# Antibody variants against an archaeal RNA 2',3'-cyclic phosphodiesterase

Target, an archaeal RNA 2',3'-cyclic phosphodiesterase: MARRLPRVRLFLALECPGFDSGPLERELGAKPAGSYHVTLAFLGERPDVAAVAEAAAPACTGRLPLALEYRGLGAFHSPKAARVAWVGVHGAGLAELAQALRFATGSQDRPFVGHVTLARFRPPRDVRKLVLRYGHRDCGSGSVERVTLFRSTLQRGGALHEPLFHIDGKGRAGAITV

Starting antibody Fv: VH: QVQLQESGPGLVKPSETLSLTCTVSGFSGSYYVVHWVRQAPGKGLEWLGVINTSGRTFYNTPFTSRLTISVDTSKNQFSLKLSSVTAADTAVYYCARQEGTYFGHWGQGTLVTVSS VL: EIVLTQSPDFQSVTPKEKVTITCRASQSVTTIPHWYQQKPDQSPKLLIKHADELHSGIPSRFSGSGSGTDFTLTINSLEAEDAATYYCQQFLSLPVTFGQGTKLEIK

This is the structural model for those sequences.
Amino acid sequence: MARRLPRVRLFLALECPGFDSGPLERELGAKPAGSYHVTLAFLGERPDVAAVAEAAAPACTGRLPLALEYRGLGAFHSPKAARVAWVGVHGAGLAELAQALRFATGSQDRPFVGHVTLARFRPPRDVRKLVLRYGHRDCGSGSVERVTLFRSTLQRGGALHEPLFHIDGKGRAGAITV
Amino acid sequence: QVQLQESGPGLVKPSETLSLTCTVSGFSGSYYVVHWVRQAPGKGLEWLGVINTSGRTFYNTPFTSRLTISVDTSKNQFSLKLSSVTAADTAVYYCARQEGTYFGHWGQGTLVTVSS
Amino acid sequence: EIVLTQSPDFQSVTPKEKVTITCRASQSVTTIPHWYQQKPDQSPKLLIKHADELHSGIPSRFSGSGSGTDFTLTINSLEAEDAATYYCQQFLSLPVTFGQGTKLEIK
């Protein structure tokens, strides 16, 4: 059957240096992640990963490094019926980097909201008390030097994110071989 | 090396459409980004819009209703069309290749005069 | 939209003088601004990139400085061939914008 391969999706994201989720995942009933990211552009299925990196790399030139601040528990769609709980991400130039990458790669994402996902809820959960309590929590800060291209593979038990390329502030793309 | 060359009619009548082509040569990749910039006589540089080789565009706000930028990747040609021109559209029109956030390569420019 | 305001609009200068041109952005543009030189009947030519990085082939008498909102192009010991119009440019976000230009003429 030609459809044996898992569905493969690409996305561009920043790593989150200095991010400290503190008690938030435990309060949300979620396990701490081994790594965190800020998604800049969802790319969907793409036939040529190298071509995506070639388009994205110039968009990063002169736009890195970025100073990021992580603060405030929030939710999508709303705290009353949250499907996603997240920490807000802020930084001068962050939204503009996302916009440049979206233009370069043809992403049609919704308006950029910088966030680190901590938990997803099915069914939606009321997290209003947690958002009120942690809505201004300082979750750290750091300087990020590169954009990462990830492959996301949907499997039983969730998505697996494999880093494929790093792109620096000089527009140099390097494959990840480890 | 990368070279850009603008071409098109030097004279356009008021109310008609200005149509220009930018031909790009000397590149080694399949992806690049071209901007259009114009300069009225004795005036400053005015950014018009941008297109990439995938055909995505962004136009400067004053021109969104009149400007169309397109690409023919088989010919490495980028086209600019500006409709309903007036004397205020008389300018030298440049195409330029984006490198990071700056323009390292510019065409020589082509003067377009809007006159009856 | 990010507005770039240059100062002065025009300056008449003597060779060997130090010349300073400023560019002020309406909001922070980090270190993204660039500087161009344009001589009569020529295309703009890149001089300085990323606020302070001299472009390849540009004489060392040109320099740039600044970050955030205030940027400066400096010509140390002006030469006659430096008579031109100078533009700053930003591309933090679309639309790209240029300063209005600064024209230098030799006395």

The site spans two helical stretches of the target and their neighboring loops. Initially, VH Tyr31 rests on target Glu54, Ala55 and Ala104, while VH Val50, Asn52 and Arg56 gather around target Phe103. VL Phe91 and Leu92 hydrogen-bond through their backbones to target Arg63.

Antibody residues are marked VH or VL and numbered sequentially along each chain. All structures and effects described here are computed predictions, untested by experiment.

## Step 1: VL phenylalanine 91 to aspartate

This mutation is predicted to impair binding relative to the starting design, which remains the current lead. VL Phe91, in CDR-L3, bonds to target Arg63 through its backbone, yet the aspartate variant cannot be placed reliably on the target. The ring may help hold that backbone in position.

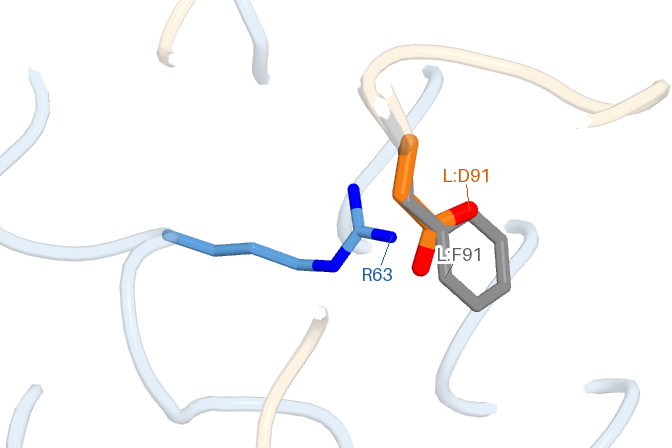
VL phenylalanine 91 to aspartate, overlaid on the earlier pose beside target Arg63, with the old side chain gray, the new one orange and target residues blue. Dashes in these pictures mark polar contacts in a single prediction; a bond that most other predictions lack is treated as absent in the text.

## Step 2: VL leucine 92 to phenylalanine

The calculation favors this mutation, and it is carried forward. The backbone hydrogen bond to target Arg63 and the contact with target Glu96 persist, and the ring also reaches target Gly93. Glycine leaves its backbone accessible, which plausibly suits a flat aromatic group.

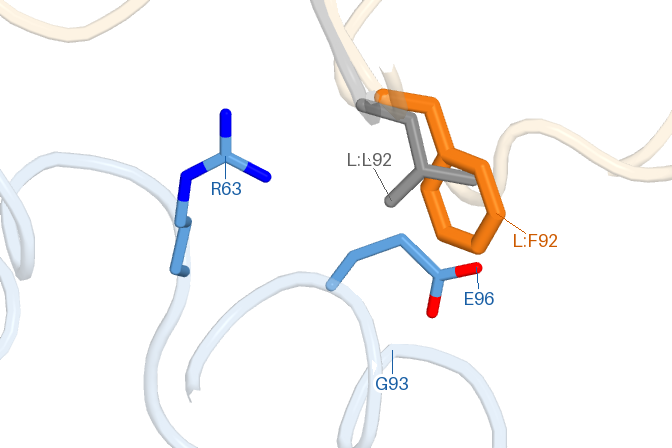
VL leucine 92 to phenylalanine, with target Arg63, Gly93 and Glu96.

## Step 3: VL phenylalanine 92 to histidine

Histidine is predicted to be neutral, so phenylalanine stays. The smaller, polar ring gains a hydrogen bond to target Glu96 but no longer touches target Gly93, while the backbone bond survives. Gain and loss appear to cancel.

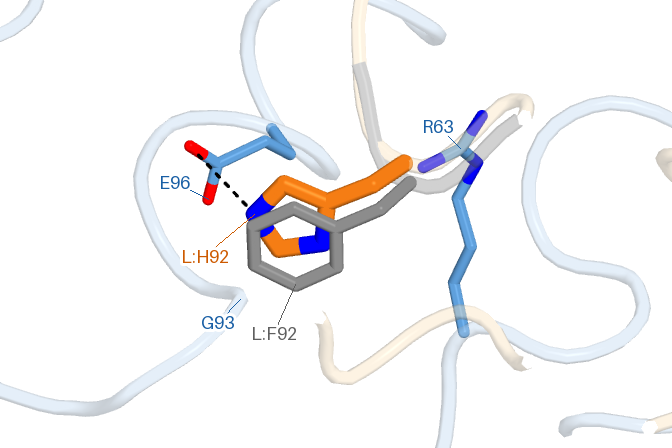
VL phenylalanine 92 to histidine, with target Arg63, Gly93 and Glu96.

## Step 4: VL threonine 30 to valine

This change is predicted to be strongly deleterious and is dropped. VL Thr30, in CDR-L1, lies against target Ala92; with valine, no dependable binding mode emerges. Valine has nearly the same shape but lacks the hydroxyl, suggesting that polarity matters here.

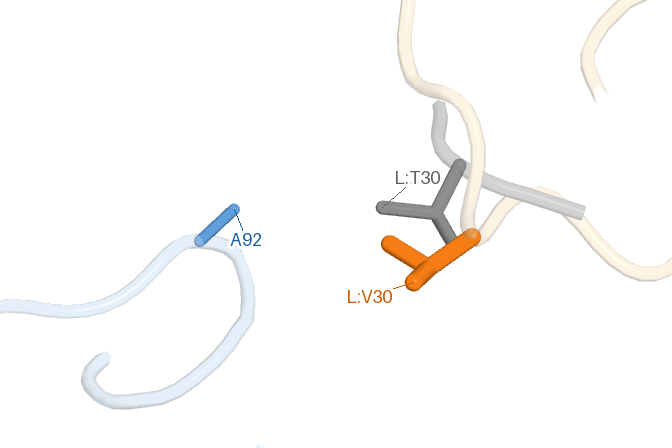
VL threonine 30 to valine, beside target Ala92.

## Step 5: VL isoleucine 32 to valine

The mutation is predicted to weaken binding sharply, and isoleucine stays. VL Ile32 has no persistent target contact in the current lead, yet removing one methyl group leaves the complex uncertain. The contacts do not explain this result.

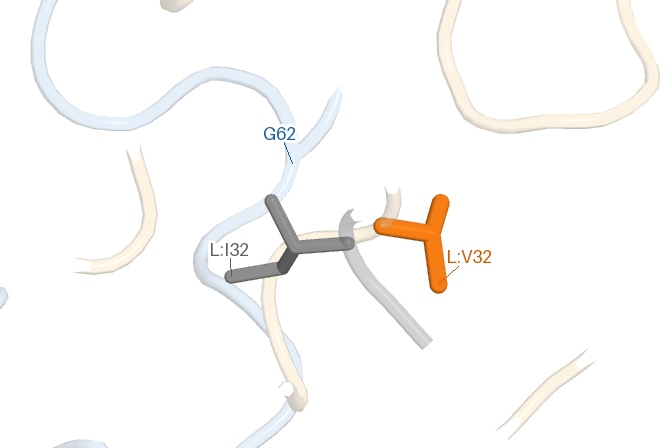
VL isoleucine 32 to valine, near target Gly62.

## Step 6: VH asparagine 52 to aspartate

Aspartate is strongly disfavored by the calculation and is not kept. VH Asn52, in CDR-H2, touches target Phe103 and hydrogen-bonds to its backbone, whereas the variant has no well-defined placement. Replacing a hydrogen-bond donor with a negative charge is probably costly beside this hydrophobic residue.

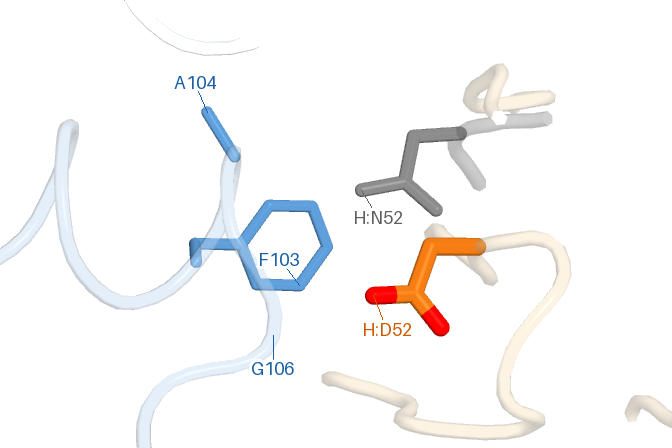
VH asparagine 52 to aspartate, with target Phe103, Ala104 and Gly106.

## Step 7: VH asparagine 52 to isoleucine

Isoleucine is predicted to impair binding, so asparagine remains. The new side chain contacts target Phe103 and Ala104 but cannot hydrogen-bond to the target backbone. Extra nonpolar contact apparently does not make up for the missing amide.

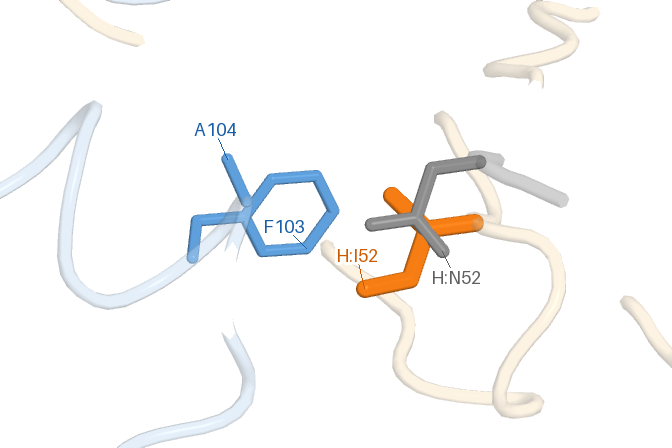
VH asparagine 52 to isoleucine, with target Phe103 and Ala104.

## Step 8: VL threonine 30 to arginine

Arginine is predicted to strengthen binding greatly, and this variant becomes the current lead. Where threonine touches target Ala92, arginine lies along target Arg63 and hydrogen-bonds to the backbone of target Gly62, Leu64 and Pro65. Its long reach and multiple donors likely suit the loop's carbonyl oxygens.

The antibody also shifts, which may contribute. VH Tyr31 gains a hydrogen bond to target Arg46 and contacts with target Ala51 and Val52. VH Ser30 and Tyr31 both release target Glu54, and VH Arg56 leaves target Gly106.

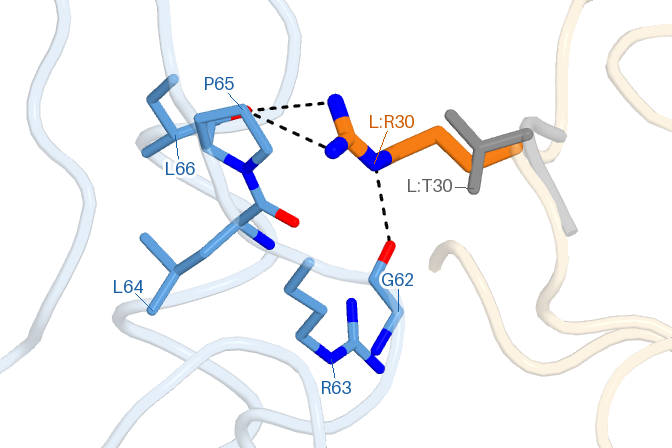
VL threonine 30 to arginine, with the old binder overlaid on the new pose beside target Gly62 through Leu66.

## Step 9: VH glycine 100 to glutamate

This mutation is predicted to be deleterious and is set aside. VH Gly100, in CDR-H3, only grazes target Pro58 and Ala59, while glutamate presses against target Pro58 and Thr61. Bringing a charge into the interface without a salt bridge may cost more than the added contact returns.

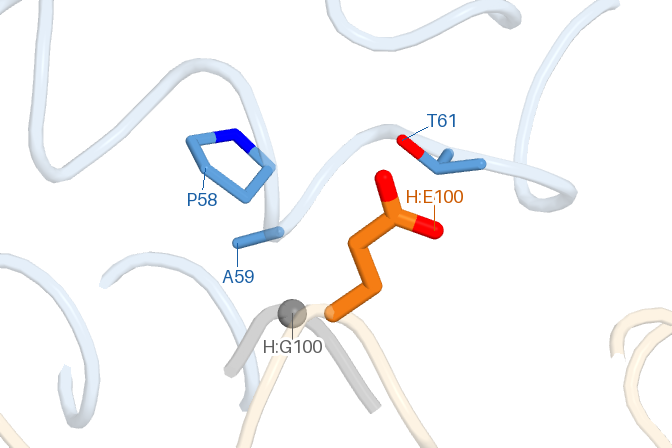
VH glycine 100 to glutamate, with target Pro58, Ala59 and Thr61.

## Step 10: VL arginine 30 to isoleucine

The calculation strongly disfavors isoleucine, and arginine is retained. A hydrocarbon side chain cannot reproduce the hydrogen bonds to target Gly62, Leu64 and Pro65, and the variant finds no convincing orientation. As with valine, this points to a need for a donor.

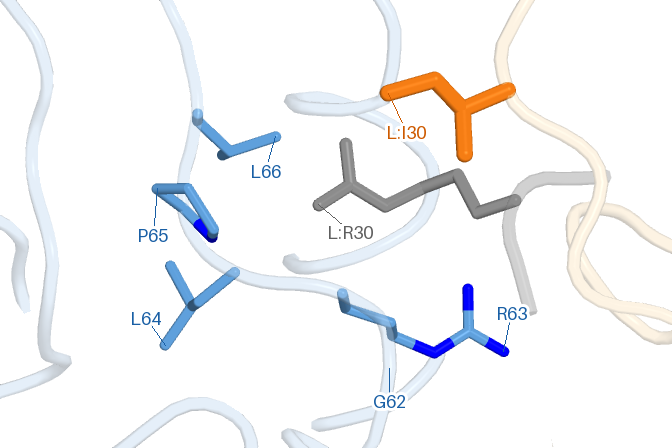
VL arginine 30 to isoleucine, with target Gly62 through Leu66.

## Step 11: VH asparagine 52 to aspartate, alongside VL Arg30

In this background, aspartate is again predicted to impair binding severely and is dropped. Asparagine still bonds to the backbone of target Phe103, and without it the complex cannot be modelled with confidence. The bonds from VL Arg30 apparently cannot compensate.

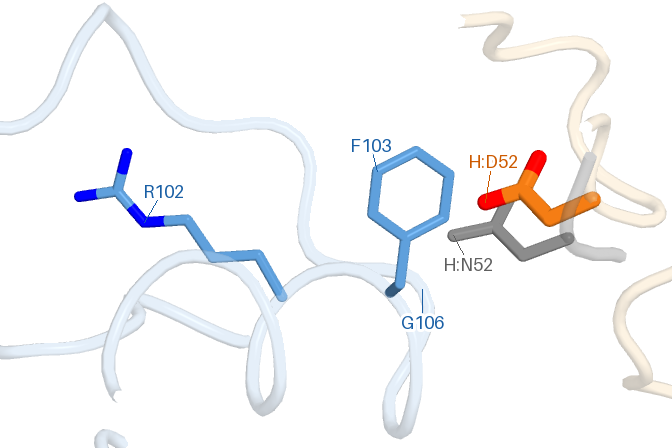
VH asparagine 52 to aspartate, with target Arg102, Phe103 and Gly106.

## Step 12: VL proline 33 to leucine

Leucine is predicted to be beneficial and joins the current lead. Neither residue makes lasting contact with the target, so any explanation is indirect. Leucine may support CDR-L1 better, or relieve a backbone constraint imposed by proline.

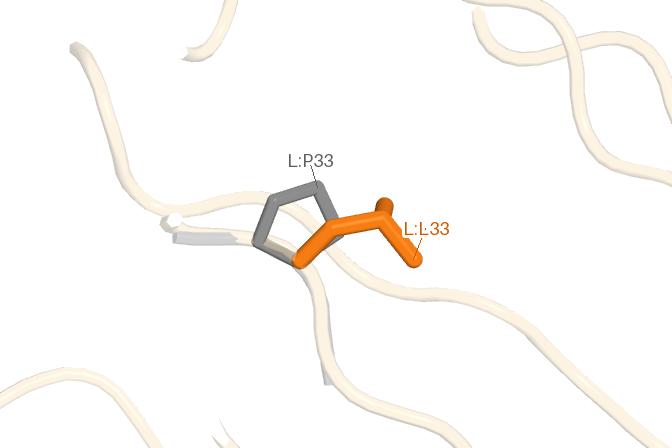
VL proline 33 to leucine, with no target residue close enough to draw.

## Step 13: VH arginine 56 to leucine

The predicted effect is neutral, and arginine stays. VH Arg56 contacts target Phe103 and bonds to the backbone of target Ser107, but sits near the like-charged target Arg102. Leucine touches target Arg102 and Phe103, and VH Asn52 gains a bond to the backbone of target Arg102. These gains and the relief of repulsion may offset the lost hydrogen bond.

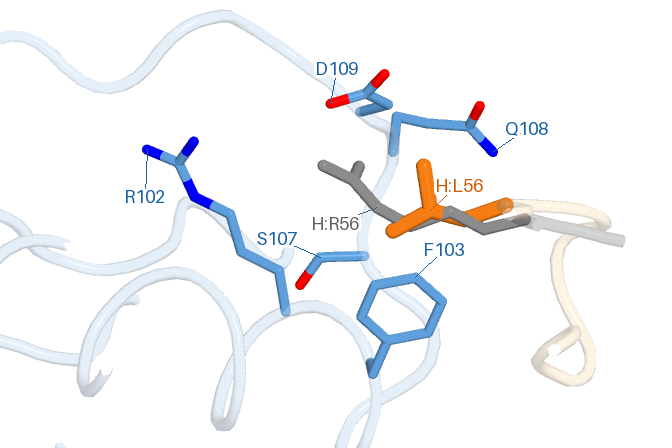
VH arginine 56 to leucine, with target Arg102, Phe103 and Ser107 through Asp109.

## Step 14: VH tyrosine 31 to threonine

Threonine is predicted to weaken binding and is not adopted. VH Tyr31, in CDR-H1, hydrogen-bonds to target Arg46 and covers target Ala51, Val52, Ala55 and Thr105. Threonine keeps only the last contact, presumably being too short to span the patch.

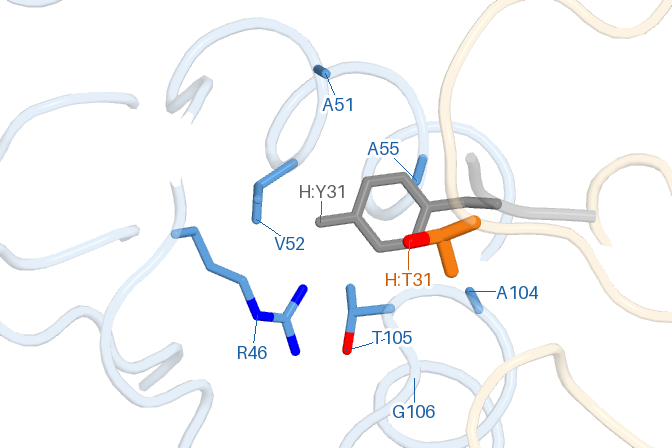
VH tyrosine 31 to threonine, with target residues including Arg46, Ala51, Val52, Ala55 and Thr105.

## Step 15: VL phenylalanine 92 to tyrosine

Tyrosine is predicted to be neutral, leaving the current lead unchanged. Interactions with target Arg63 and Glu96 persist, while packing against target Gly93 gives way to a hydrogen bond with its backbone. As with histidine, the exchange seems even.

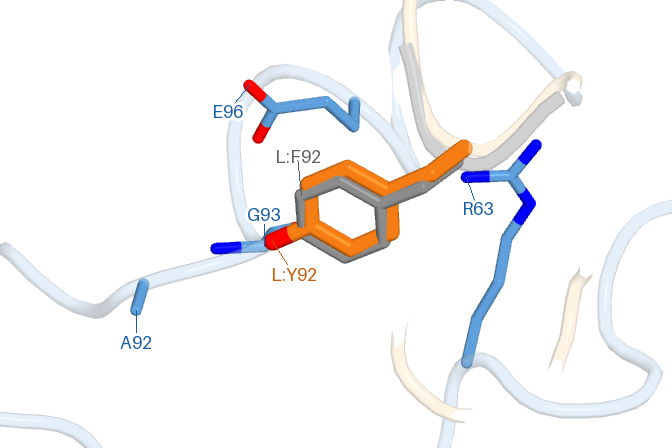
VL phenylalanine 92 to tyrosine, with target Arg63, Ala92, Gly93 and Glu96.

## The final lead

Best design overall: VH: QVQLQESGPGLVKPSETLSLTCTVSGFSGSYYVVHWVRQAPGKGLEWLGVINTSGRTFYNTPFTSRLTISVDTSKNQFSLKLSSVTAADTAVYYCARQEGTYFGHWGQGTLVTVSS VL: EIVLTQSPDFQSVTPKEKVTITCRASQSVRTILHWYQQKPDQSPKLLIKHADELHSGIPSRFSGSGSGTDFTLTINSLEAEDAATYYCQQFFSLPVTFGQGTKLEIK

It carries three VL mutations: threonine 30 to arginine, proline 33 to leucine and leucine 92 to phenylalanine. Together they are predicted to improve binding greatly over the start, with a confidently modelled interface.

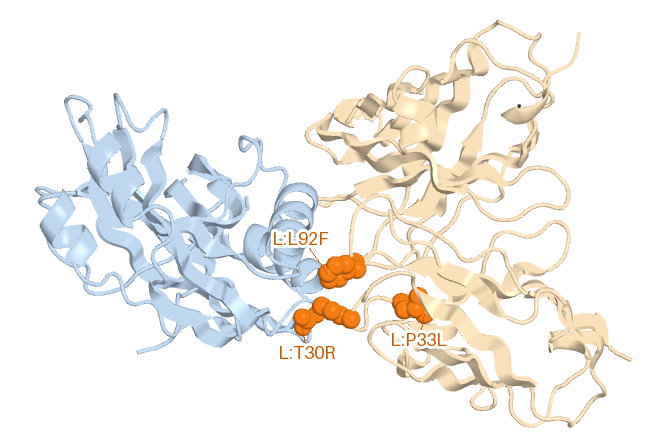
The final complex, with the target pale blue, the antibody pale orange and the changed side chains VL Arg30, Leu33 and Phe92 as orange spheres.

## What this target wants from a binder

At the target loop from Gly62 to Pro65, the predictions favor a long hydrogen-bond donor, VL Arg30, with the backbones of VL Phe91 and Phe92 holding target Arg63. They prefer an aromatic ring at VL 92, where phenylalanine, histidine and tyrosine perform similarly. They also favor VL Ile32, which contacts target Gly62 and Arg63 in the final model, and VL Leu33, which probably acts indirectly.

Target Phe103 is surrounded by VH Val50, Asn52, Arg56 and Phe58, together with VL Leu94. Here the calculation prefers a neutral amide at VH 52 and accepts arginine or leucine at VH 56. At VH 31 it favors tyrosine, whose ring covers small helix residues while its hydroxyl offers a polar partner.

The predictions argue against branched hydrocarbon side chains at VL 30 or VH 52, acidic residues at VH 52, VH 100 or VL 91, and shorter side chains at VH 31 or VL 32.